# A minibinder against a Rhodobacterales extradiol dioxygenase

The binder covers a surface of loops, short helical stretches and strand residues on an extradiol dioxygenase from Rhodobacterales. It has 68 residues, forming two helices joined by a loop.

Target sequence: MKATAEVKQALHAVALVVPDYDAAIAFYCGQLGWHLAEDIDQGHKRWVRILPPGATQGSLILAQASGPEQSAAIGNQFGGRVGLFLTTDDFARDHARMLAQGVHFEEAPRSEPYGTVAVWQDPFGNRWDLLEFTSA

Starting binder: GSSSLSEDEKEELKVLLAIMERYAKNHERWVKELKEEGGSDEEIKAYIAAAKKMMEAFMAIYEKRAAQ

Predicted starting complex, target first:
């Protein structure tokens, strides 16, 4: 089999608008065990990038809200929809770990054609799926 | 704070307070729901500990910003 063309792109990060860099680090890194990949003071702002445990791609850039427009986006940058999708290789393990850390899940886990899923919230109101894709 | 905050800084403090209030109200509701659904004492303690930690972080942020 021959690949017609090789394209090398990746989604490096998504910006998440938060009320404060350190509040977001405390939750994602301190409670969820995410890695603080970069935290660089650039004067008027910080470059803060965090990664899920074991991830090499799909990071978040924490964007501390500045001004009324950005502040209004906290918890609302996805229009109230589930806008973020955290995949796991072991749903039961990670769901139990997140519950033990006091993470709010909106629902009991459910089976969908694509996998096992449950919606959870961070403290800022952002809605996430925790998702384990089917192996089929 | 005691000094003149810009209009943007005042709006940011209002948003931070609203987020703190929303979190506290949501957390109280979540604890009630967990108890009603038969959540274990350990799960309930985890929720309470998480809220305490996050509210301390919010308060520290609020105090820092209000003191500029």

All structures and outcomes here come from computation, not from measurement. Each trial makes one mutation in the running best binder, and a mutation is carried forward only where stated.

## Helix 1 and the middle of helix 2

Trial 1 evaluates Val15→Ser in helix 1, where valine rests on the target's Ser71. This binder is predicted to bind about as strongly as the running best. Serine only grazes Ser71, suggesting that this contact contributes little.

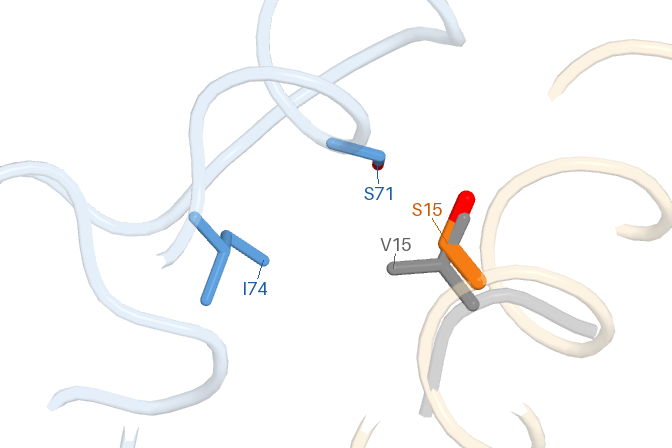
Val15→Ser, with the old side chain in gray, the new one in orange and target residues Ser71 and Ile74 in blue. Each close-up shows one of several predicted models, with close polar atoms joined by dashes; a bond that most other predictions lack is treated as absent in the text.

Trial 2 makes Trp30→Ala, removing a helix 1 ring that lies against the target's His104 and hydrogen-bonds to it. With alanine in place, the binder is predicted to bind more tightly, and the mutation is kept. Ala30 hardly reaches His104, but binder residues Asn26, Tyr47 and Asp8 now meet the target's His104, Leu99 and Pro68 respectively, while binder Ala50 leaves target Gly102. The bulky ring may have kept its neighbours from settling.

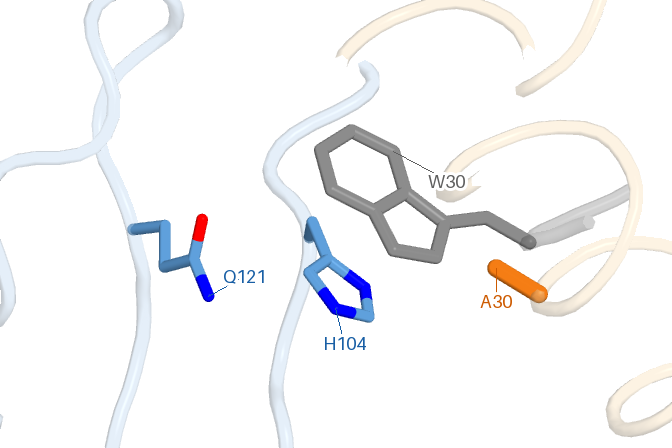
Trp30→Ala beside target His104 and Gln121.

Trial 3 sets Met54→Ile against the running best, whose helix 2 methionine lies on the target's Phe27 and Pro123. The running best has a large predicted advantage. Isoleucine keeps Pro123 but trades Phe27 for target Gln31, probably because its shorter, branched chain cannot reach the ring.

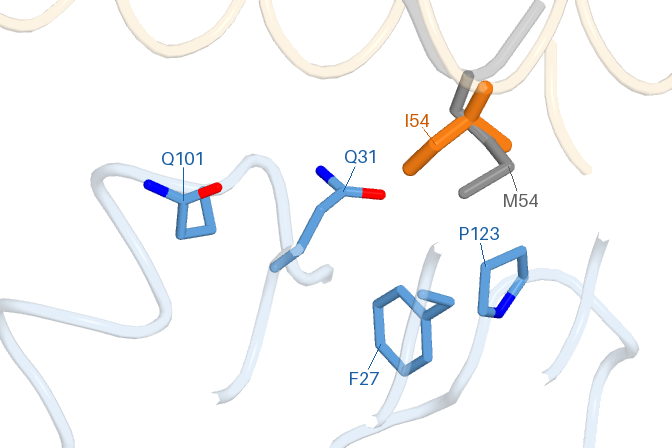
Met54→Ile among target Phe27, Gln31, Gln101 and Pro123.

Trial 4, Tyr47→Glu, replaces a helix 2 ring covering the target's Leu99 and Gly102. Relative to the running best, it sharply lowers predicted affinity. Glutamate only skims target Gly102 and Val103, and its charge likely suits this nonpolar patch poorly.

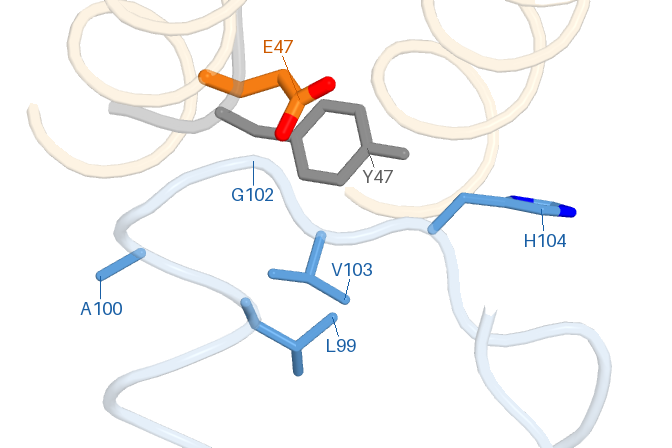
Tyr47→Glu with target Leu99, Gly102 and Val103.

Trial 5 evaluates Arg22→Tyr in helix 1, where arginine lightly brushes the target's Gln121 and Gly125. This binder is predicted to bind far more weakly than the running best. It cannot be placed reliably on the target, and arginine's sparse contacts do not explain so large a loss.

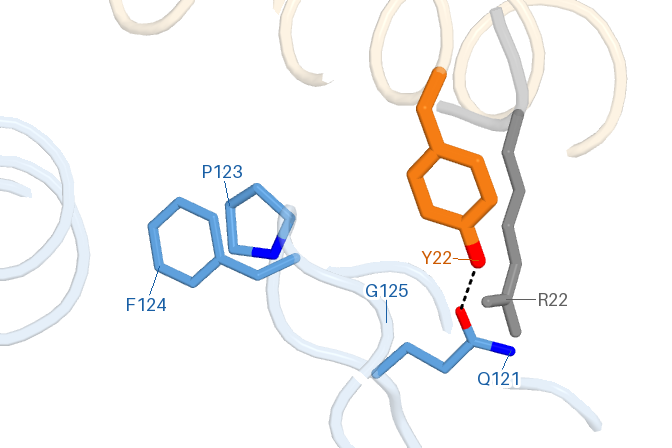
Arg22→Tyr near target Gln121, Phe124 and Gly125.

Trial 6 makes Tyr47→Arg, again replacing the ring over the target's Leu99 and Gly102. Once mutated, the binder is expected to bind more loosely. Arginine keeps both contacts and hydrogen-bonds to the Leu99 backbone, and further contacts form elsewhere. Its long stem may imitate tyrosine better than glutamate does, while still falling short of a flat ring.

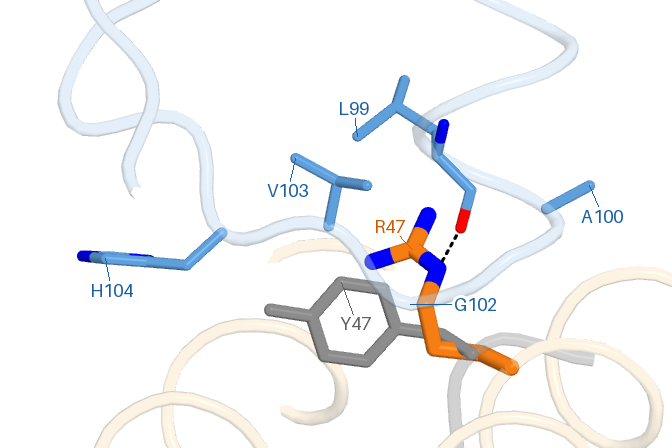
Tyr47→Arg with target Leu99, Gly102 and His104.

## The connecting loop and the central patch

Trial 7 compares Gly39→Tyr with the running best, whose loop glycine has no lasting contact with the target. The predicted advantage goes to the variant, which becomes the running best. Tyr39 lies against the target's Leu99, plausibly extending the nonpolar cover that binder Tyr47 provides.

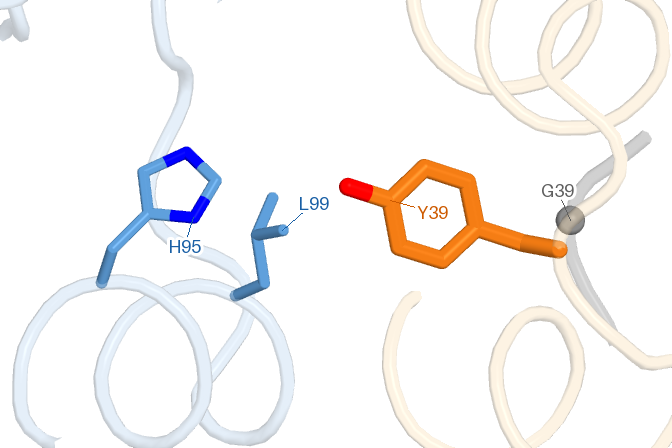
Gly39→Tyr beside target His95 and Leu99.

Trial 8, Ile19→Val, shortens a helix 1 side chain that touches the target's Ile74. With the running best as baseline, it lowers predicted affinity. Valine meets target Phe124 instead and, among other shifts, binder Arg22 loses a hydrogen bond to that residue's backbone. Isoleucine's extra carbon may be needed to reach Ile74.

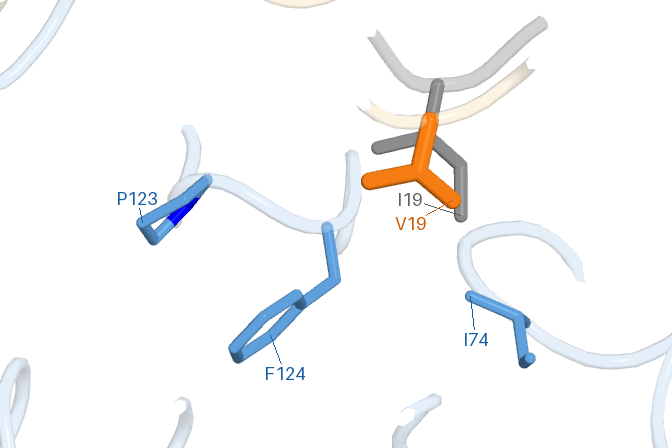
Ile19→Val among target Ile74, Pro123 and Phe124.

## Along helix 2

Trial 9 evaluates Ile61→His, where isoleucine sits against the target's Asp20. This binder is predicted to bind much more weakly than the running best. No dependable bound arrangement emerges, so it is only a guess that the rigid ring crowds this spot.

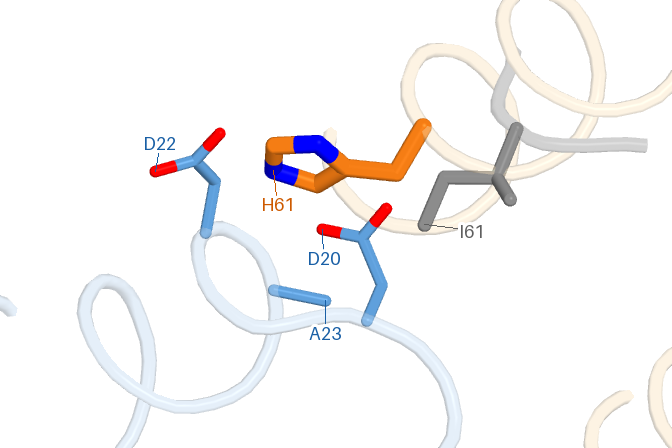
Ile61→His facing target Asp20, Asp22 and Ala23.

Trial 10 makes Lys64→Arg at a lysine with no stable target partner. With the change made, the binder is expected to bind much as before. Arginine forms a salt bridge with the target's Asp20, perhaps worth little because water competes for exposed charges.

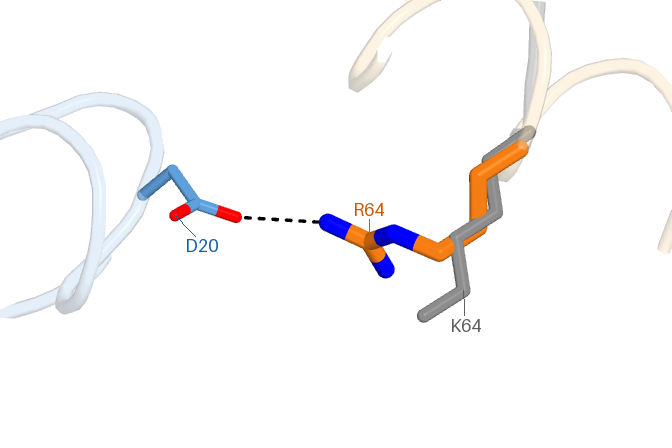
Lys64→Arg beside target Asp20.

Trial 11 sets Phe58→Tyr against the running best, whose phenylalanine nestles against the target's Pro123 and Phe124. Predicted binding strongly favors the running best. Tyrosine keeps both partners and adds target Ala23, so its contacts do not explain the drop. One possibility is the cost of burying a hydroxyl without a hydrogen-bond partner.

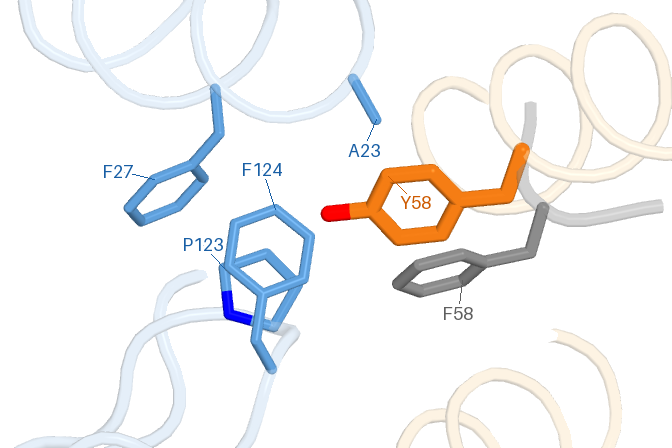
Phe58→Tyr among target Ala23, Phe27, Pro123 and Phe124.

Trial 12, Ala46→Tyr, enlarges a residue that just reaches the target's Ala100. Compared with the running best, it greatly lowers computed affinity. Tyrosine makes the same faint contact, leaving the cause unclear, though its bulk may be hard to accommodate.

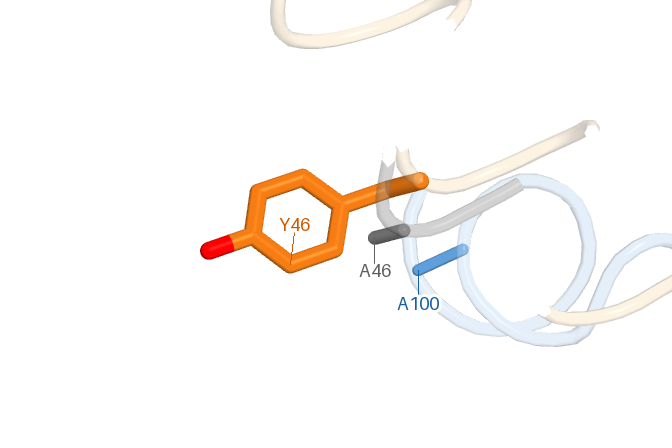
Ala46→Tyr beside target Ala100.

## The polar positions of helix 1

Trial 13 evaluates Asn26→Ile, where asparagine touches the target's His104 and hydrogen-bonds to its Gln121. This binder is predicted to bind about as strongly as the running best. Isoleucine keeps His104, while binder Arg22 moves its hydrogen bond from target Phe124 to Gln121, possibly compensating for the one asparagine made.

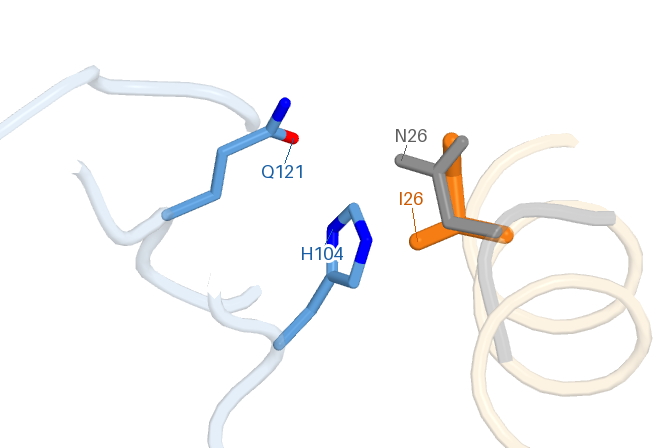
Asn26→Ile with target His104 and Gln121.

Trial 14 makes Glu11→Leu at a glutamate resting on the target's Pro68. With leucine in place, modelled binding stays about the same. Leucine also rests on Pro68, so either side chain seems to serve here. Elsewhere, binder contacts gained with target Pro19 and Ala23 may offset those lost by binder Asp8 and Val15.

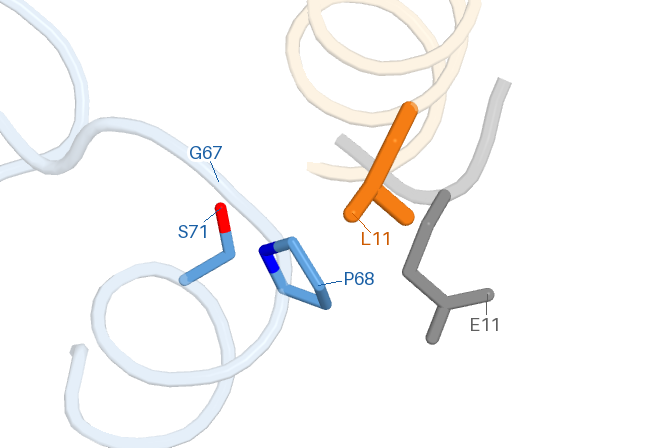
Glu11→Leu near target Gly67, Pro68 and Ser71.

## The free ends of the helices

Trial 15 compares Ala at a position now holding isoleucine, Ile61→Ala, with the running best, where that side chain touches the target's Asp20. The variant has the predicted advantage and is carried forward. Alanine still touches Asp20, binder Leu16 and Ile19 gain target Pro19, and binder Ala46 gains target Ala100, although binder Asp8 and Asn26 lose contacts. Together with the histidine result, this suggests that a small residue lets the helices seat better.

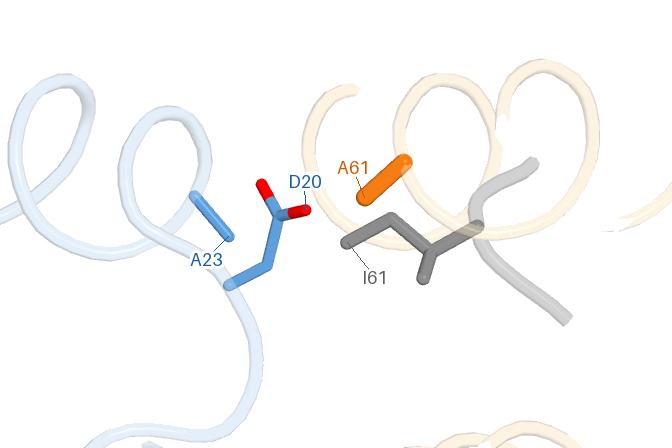
Ile61→Ala facing target Asp20 and Ala23.

Trial 16 repeats Lys64→Arg, now that the lysine forms a salt bridge with the target's Asp22. Predicted affinity stays near that of the running best. Arginine pairs with both Asp20 and Asp22 of the target, but again the added bridge appears to bring little.

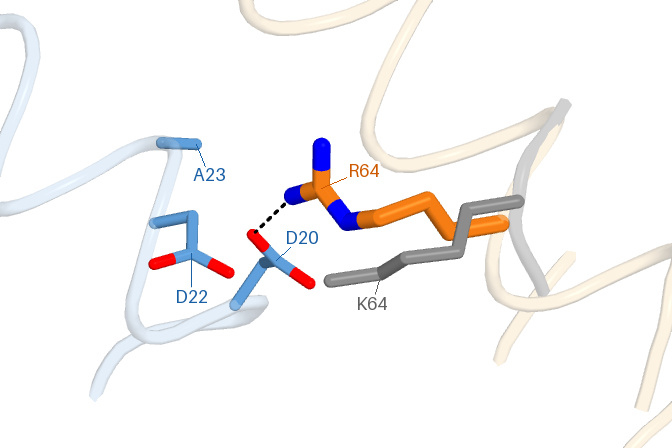
Lys64→Arg with target Asp20, Asp22 and Ala23.

Trial 17 evaluates Glu63→Lys at a helix 2 position with no persistent target contact. This binder is expected to bind about as strongly as the running best. Lysine finds no partner either, which probably explains why the charge reversal is tolerated.

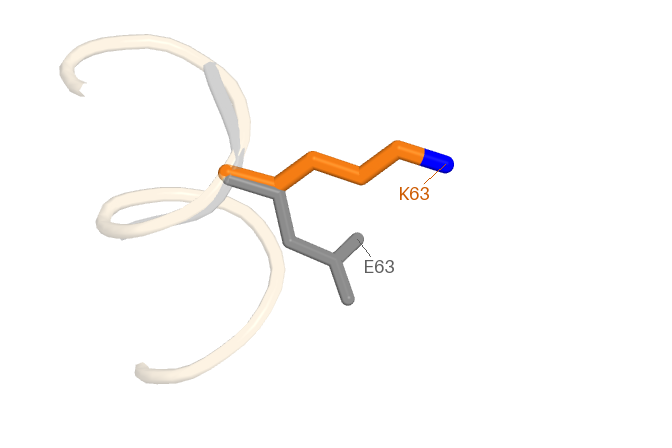
Glu63→Lys, with no target residue near enough to draw.

Trial 18 repeats Glu11→Leu, with the glutamate now lacking any regular target contact. Once mutated, the binder is predicted to bind far more loosely. Leucine reaches the target's Pro68, while binder Ala46 and Tyr47 lose target Ala100 and Val103 respectively. The same mutation is neutral before Ile61→Ala, so reaching Pro68 may now tip the reseated binder away from those residues.

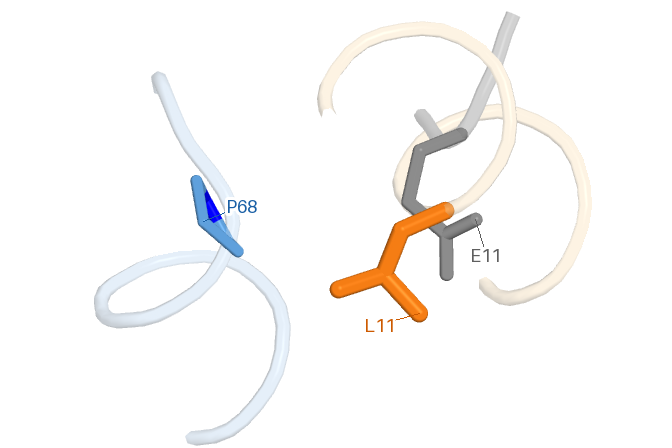
Glu11→Leu beside target Pro68.

## The whole interface

The best design overall carries Trp30→Ala, Gly39→Tyr and Ile61→Ala. It is predicted to bind far more strongly than the starting binder, and its interface is modelled with confidence.

Final binder: GSSSLSEDEKEELKVLLAIMERYAKNHERAVKELKEEGYSDEEIKAYIAAAKKMMEAFMAAYEKRAAQ

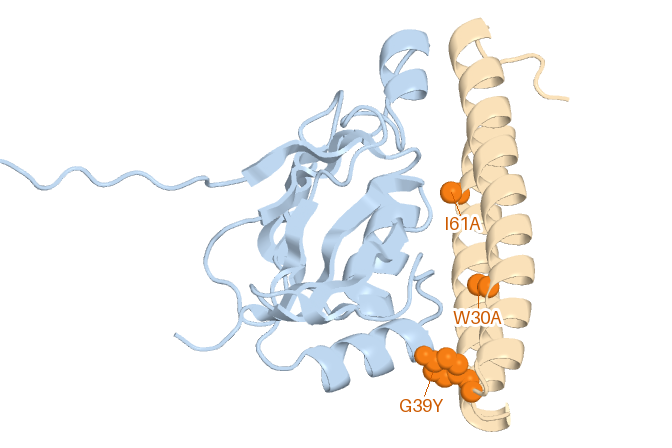
The final complex, with the target in pale blue, the binder in pale orange and side chains that differ from the start as orange spheres.

The predictions favor a closely fitted nonpolar core. Binder Met54 supplies a flexible chain and Phe58 a ring without a hydroxyl, together covering the target's Ala23, Phe27, Pro123 and Phe124. Binder Ile19 has the length to reach target Ile74, and aromatic rings at binder positions 39 and 47 cover the patch around target Leu99. Small side chains are favored at binder positions 30, 46 and 61, and arginine is preferred over tyrosine at 22, where it hydrogen-bonds to the target's Phe124 backbone.

On the binder, the predictions argue against charge at 47, branching at 54, a hydroxyl at 58, a shorter chain at 19, rings at 30, 46 or 61, and leucine at 11 alongside Ala61. Extra salt bridges from position 64 bring no clear predicted gain, so this surface appears to reward fit more than added contacts.